# An antibody against the C-terminal strand of ribosomal protein uS10

A lysine on the target's last strand stood at the centre of this site, held by the antibody's heavy-chain CDR3 through backbone hydrogen bonds and a salt bridge. The target was small ribosomal subunit protein uS10 from Rhodopirellula baltica, and the binder was an antibody Fv.

Target sequence: MSTGPSEVIRIRMEAYDHAVLDQSARDIVDTVKATASIVHGPIPLPTRIERYTVLSSPFVNKKARQQYEIRTHKRLVDIVQASAKTIEALNKLSLPAGVDIKIKASAR

Starting antibody: VH: QVQLVQSGAEVKKPGASVKVSCKAFGYTFTYYNIHWVRQAPGQGLEWVGWILPGYQLTNYAQKFQGRVTMTRDTSISTAYMELSRLRSDDTAVYYCARLANPEDDTSPFDYWGQGTMVTVSS VL: DIQMTQSPSSVSASVGDRVTIACRASQSISKWLNWYQQRPGKAPQLLIYAASNLQSGVPSRFSGSGSGTDFTLTINSLQPEDFATYYCQQDRLFYVTFGGGTKLEIK

Residues are numbered sequentially along each chain, not by an antibody convention. The central lysine was target Lys104, and beside its strand lay a helix bearing Ile87, Leu90 and Asn91. All structures and binding outcomes here were computed, not measured. Each variant was compared with the baseline, the best design up to that point.

## The light-chain CDR3 and heavy-chain CDR2

Light-chain Leu93Arg replaced a leucine that rested against target Leu95 and Ile103. Bearing this mutation, the antibody was predicted to bind less strongly, and the baseline stood. The arginine hydrogen-bonded to the backbone of target Leu90 and Leu93, which in this setting may not have repaid the lost hydrophobic contact.

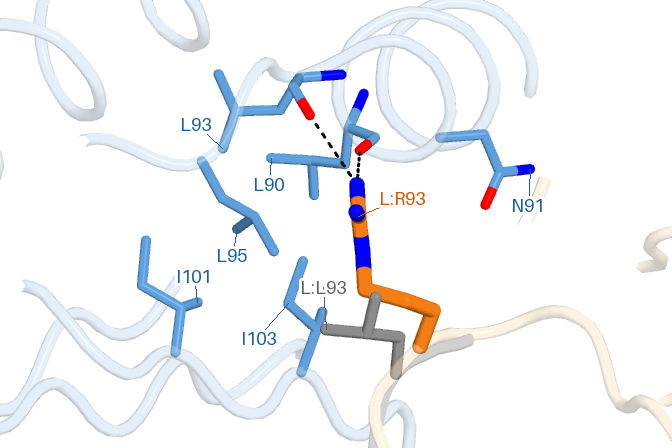
Light-chain Leu93Arg near target Leu90, Leu93, Leu95 and Ile103, with the old side chain gray, the new one orange and target residues blue. In every panel, a dashed line is a polar contact in that particular model; the discussion ignores those that don't recur across predictions.

Heavy-chain Tyr55Ser removed a ring that lay against target Glu7. With this change, predicted affinity rose, and the variant became the baseline. The serine touched target Thr3 and hydrogen-bonded to Glu7 through both side chain and backbone, while the backbone of heavy-chain Gly54 also bonded to Glu7. A small polar residue probably let the loop offer the glutamate better partners than a ring could.

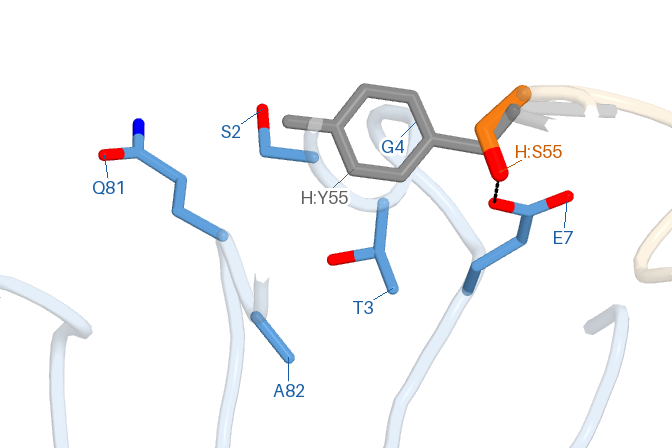
Heavy-chain Tyr55Ser beside target Thr3 and Glu7.

Heavy-chain Gln56Leu altered the next residue, which contacted target Met1. The expected effect on affinity was probably detrimental, so glutamine stayed. Leucine found no lasting contact, and the bond from heavy-chain Gly54 to target Glu7 disappeared, suggesting a disturbed loop.

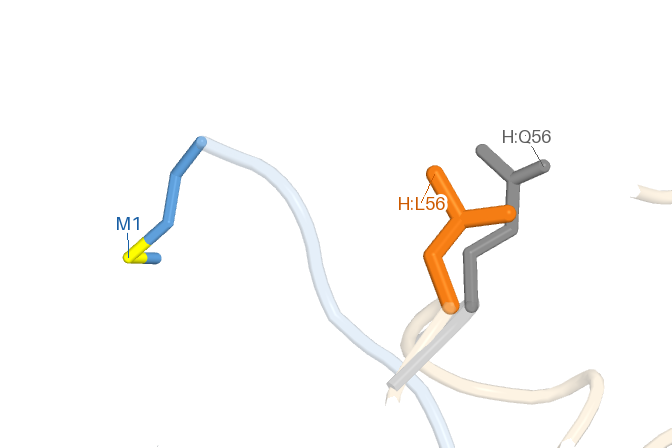
Heavy-chain Gln56Leu with target Met1.

## The two CDR3 loops

Heavy-chain Glu103Ser removed a glutamate that only grazed target Arg108 in the baseline. Carrying serine, the antibody was modelled to bind about as strongly, and the mutation was not kept. The serine made no stable contact. Although the glutamate had formed a salt bridge with Arg108 in the starting design, it apparently contributed little here.

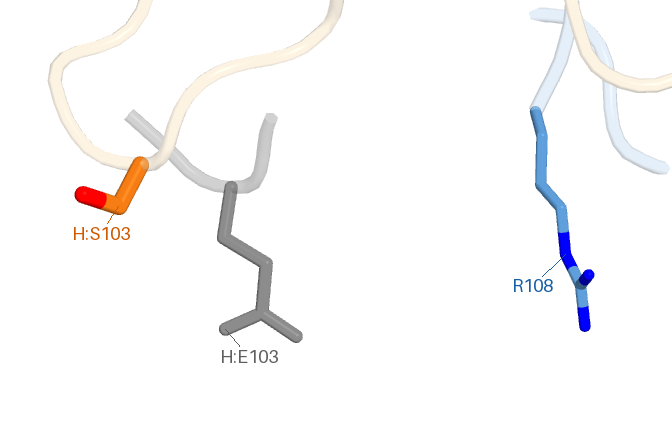
Heavy-chain Glu103Ser with target Arg108.

Light-chain Phe94Tyr added a hydroxyl to a ring nestled among target Ile9, Ile87, Leu90 and Ile103. Computed affinity probably fell, and phenylalanine was retained. The tyrosine hydrogen-bonded to target Asn91 and the backbone of Ile87 but no longer reached Ile9. Those bonds may not have covered the cost of putting a polar group in a hydrophobic groove.

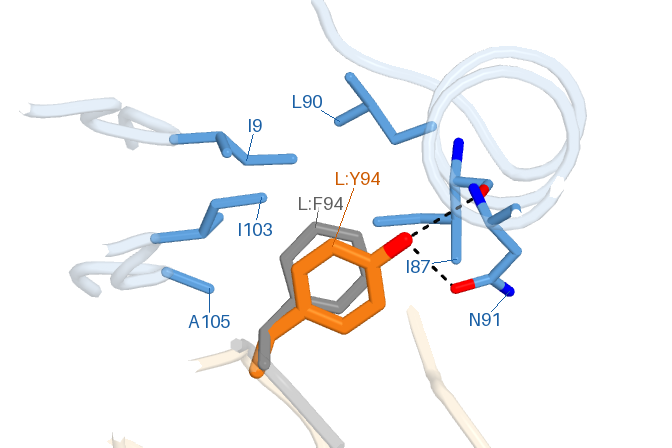
Light-chain Phe94Tyr among target Ile9, Ile87, Leu90, Asn91 and Ile103.

Light-chain Leu93Arg was tried again, now alongside heavy-chain Ser55, in a baseline where the leucine touched only target Ile103. The predicted effect was beneficial, and the mutation was carried forward. The arginine lay along target Ile101 and Ile103. Perhaps there was less to lose, since the leucine no longer reached target Leu95, but the contacts did not fully explain the reversal. A mutation's predicted value can depend on its background.

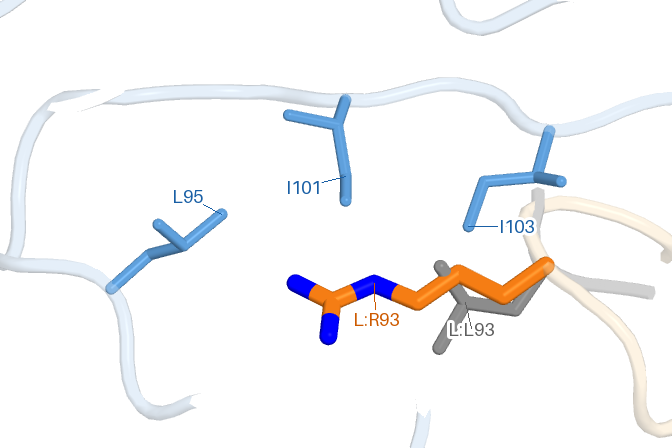
Light-chain Leu93Arg near target Leu95, Ile101 and Ile103.

Light-chain Arg93Gly then removed the side chain lying along target Ile101 and Ile103. With glycine, the antibody was predicted to bind with much the same strength, and arginine remained in the baseline. Glycine scarcely reached Ile103, while light-chain Arg92 gained contact with Ile101. The neighbour may have compensated, or the earlier gain may have owed more to losing leucine than to adding arginine.

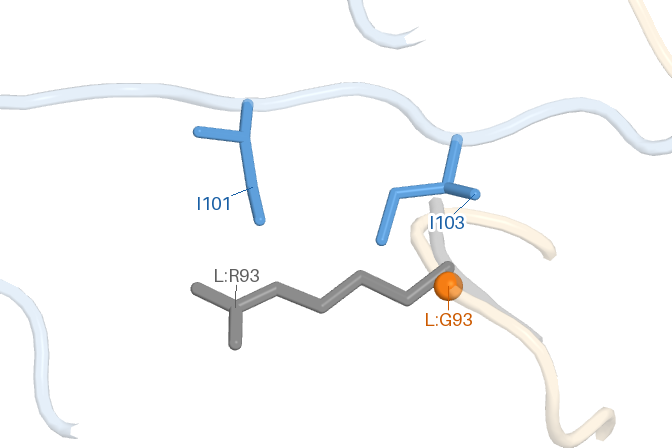
Light-chain Arg93Gly beside target Ile101 and Ile103.

## The heavy-chain loops along the helix and strand

Heavy-chain Leu57Phe enlarged a residue seated against target Ser83, Ala84 and Ile87, at the start of the helix. Modelled affinity fell sharply, and leucine stayed. The ring kept those partners and added target Glu7 and Ala82, but heavy-chain Tyr31, Asn33 and Leu52 lost contacts with target Arg108, Ala107 and Ala105, respectively. The extra bulk plausibly shifted the heavy chain's hold on the target's C-terminal end.

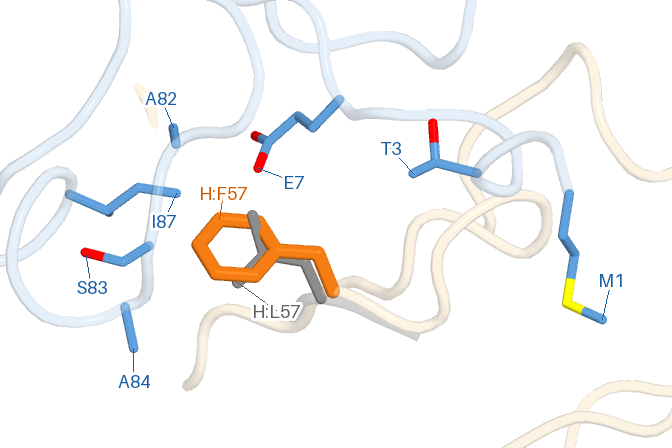
Heavy-chain Leu57Phe near target Glu7, Ala82, Ser83, Ala84 and Ile87.

Heavy-chain Thr106Asp changed a residue that engaged target Lys104 only through its own backbone. The computed effect on affinity was detrimental, and the variant was set aside. Aspartate preserved that hydrogen bond but formed no salt bridge with the lysine. Threonine's branched side chain may have helped to shape the loop.

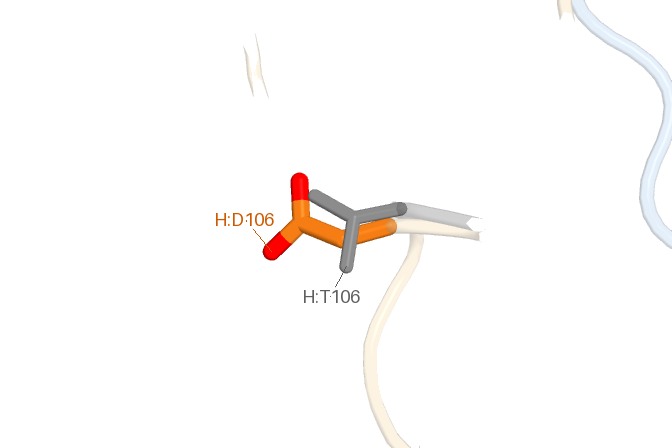
Heavy-chain Thr106Asp, with no target residue close enough to be drawn.

Heavy-chain Tyr31Ser took away a ring that leaned on target Arg108. Bearing serine, the antibody was expected to bind about equally well, so the baseline did not change. The serine merely brushed target Ala107, which heavy-chain Pro102 now contacted. The ring's contact with the terminal arginine seemed dispensable.

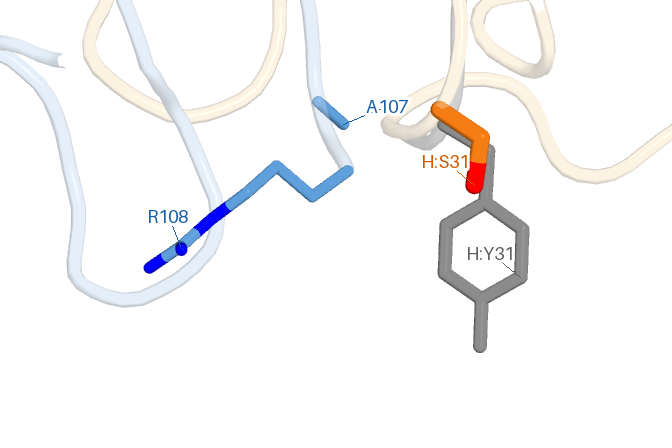
Heavy-chain Tyr31Ser beside target Ala107 and Arg108.

Heavy-chain Pro102Gln replaced a proline in marginal contact with target Lys104. Predicted affinity held steady, and proline was kept. Glutamine engaged the lysine just as faintly, while heavy-chain Asp105 loosened its contact with target Arg12 and formed a salt bridge with target Arg10. These shifts may have balanced out.

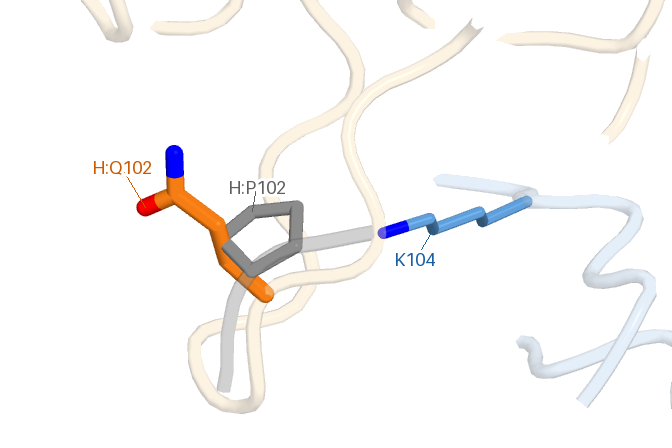
Heavy-chain Pro102Gln with target Lys104.

Heavy-chain Thr106Gln put a longer, neutral side chain on the residue whose backbone bonded to target Lys104. The modelled effect was unfavorable, and threonine stayed. The backbone bond again survived, so direct contacts did not explain the loss. Since aspartate and glutamine both fared worse, a role for threonine in loop shape seemed likelier than a problem of charge alone.

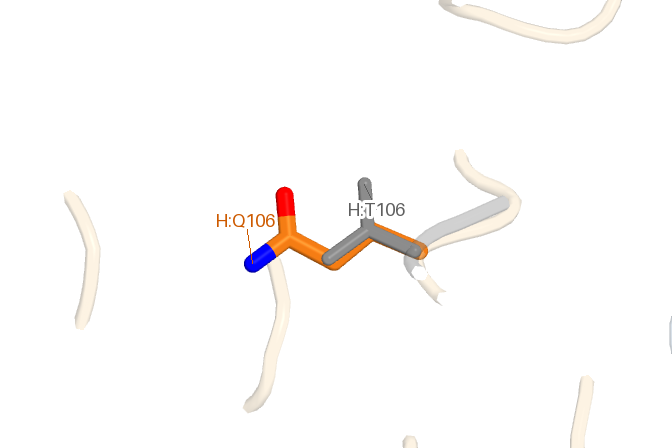
Heavy-chain Thr106Gln, with no target residue near enough to appear.

## The CDR1 loops and the groove between helix and strand

Light-chain Trp32Glu exchanged the ring lying against target Lys102 for an acid. With this mutation, the antibody was predicted to bind less strongly, and tryptophan was retained. The glutamate did form salt bridges with target Lys102 and Lys104. However, both lysines already had acidic partners in the starting design, and another charge probably could not replace a broad aromatic surface against the lysine's side chain.

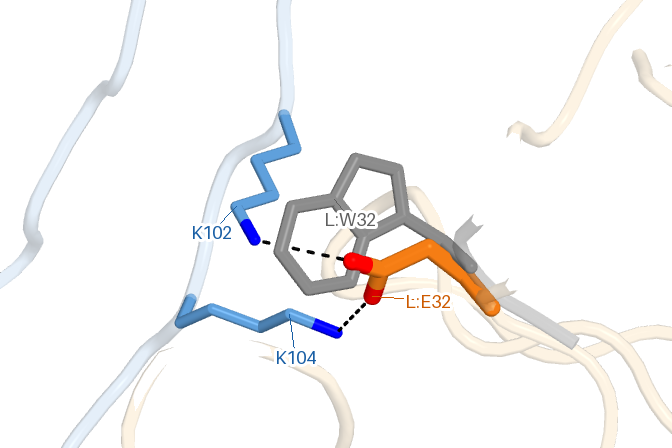
Light-chain Trp32Glu beside target Lys102 and Lys104.

Heavy-chain Thr30Phe placed a ring where threonine had only skimmed target Ala107. Computed affinity slipped slightly, and the mutation was dropped. Phenylalanine contacted target Thr3, Gly4 and Pro5, while heavy-chain Ser55 lost its contact with Thr3. Gripping this presumably flexible N-terminal tail may have offered little in return.

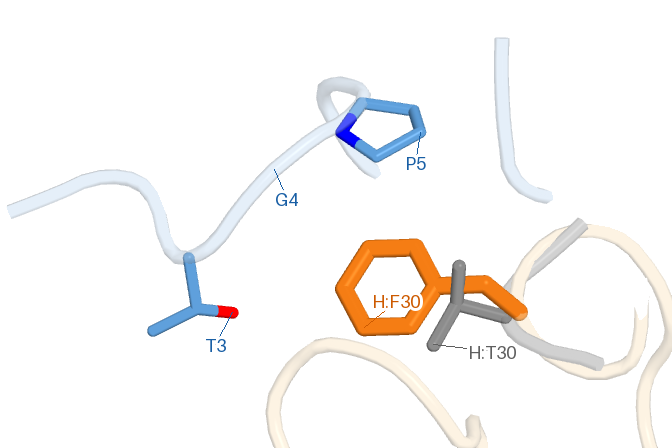
Heavy-chain Thr30Phe near target Thr3, Gly4 and Pro5.

Light-chain Phe94Leu put a smaller hydrophobic residue in the groove lined by target Ile9, Ile87, Leu90 and Ile103. The predicted effect on affinity was beneficial, and the variant became the baseline. Leucine gave up Ile87, kept the other partners and reached target Lys104 and Ala105. Heavy-chain Asn59 gained contacts with target Ile87 and Asn91, and light-chain Arg92 bonded to the backbone of target Ile101, although light-chain Arg93 left Ile101 and Ile103. A compact, nonpolar side chain probably let both chains settle more snugly.

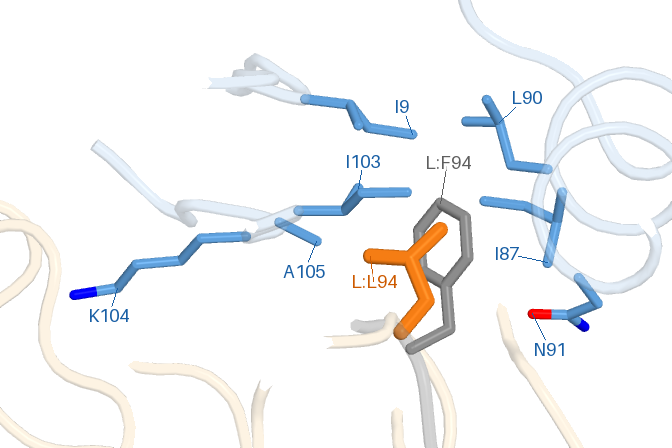
Light-chain Phe94Leu among target Ile9, Ile87, Leu90, Ile103, Lys104 and Ala105.

## The whole interface

The best design combined heavy-chain Tyr55Ser with light-chain Leu93Arg/Phe94Leu. It was predicted to bind far more strongly than the starting antibody, and its interface was modelled with confidence.

Final antibody: VH: QVQLVQSGAEVKKPGASVKVSCKAFGYTFTYYNIHWVRQAPGQGLEWVGWILPGSQLTNYAQKFQGRVTMTRDTSISTAYMELSRLRSDDTAVYYCARLANPEDDTSPFDYWGQGTMVTVSS VL: DIQMTQSPSSVSASVGDRVTIACRASQSISKWLNWYQQRPGKAPQLLIYAASNLQSGVPSRFSGSGSGTDFTLTINSLQPEDFATYYCQQDRRLYVTFGGGTKLEIK

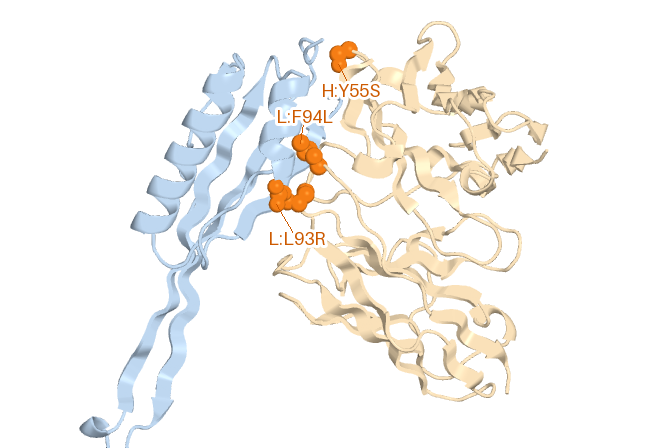
The whole final complex, with the target pale blue, the antibody pale orange and the side chains that differ from the start as orange spheres.

The predictions favored a binder that held the target's last strand through backbone hydrogen bonds, with acids at light-chain 91, heavy-chain 104 and heavy-chain 105 paired with target Lys102, Lys104 and Arg12, respectively. Heavy-chain Trp50 covered target Ile87 and Ala105. These antibody residues were never varied, so their importance was inferred from contacts alone.

Among the varied positions, the predictions favored a compact hydrophobic residue at light-chain 94 in the groove, a small polar one at heavy-chain 55 beside target Glu7, and tryptophan at light-chain 32 against target Lys102. They also favored keeping heavy-chain Leu57, Thr106 and probably Gln56. Once heavy-chain Ser55 was present, arginine outdid leucine at light-chain 93, though glycine served about as well. Heavy-chain positions 31, 102 and 103 tolerated the mutations tried.

The change most to avoid was an aromatic ring at heavy-chain 57, with a milder warning against one at heavy-chain 30 and a tentative one against a hydroxyl in the groove. New hydrogen bonds or salt bridges did not raise predicted affinity when they cost good nonpolar contact in that groove or against target Lys102.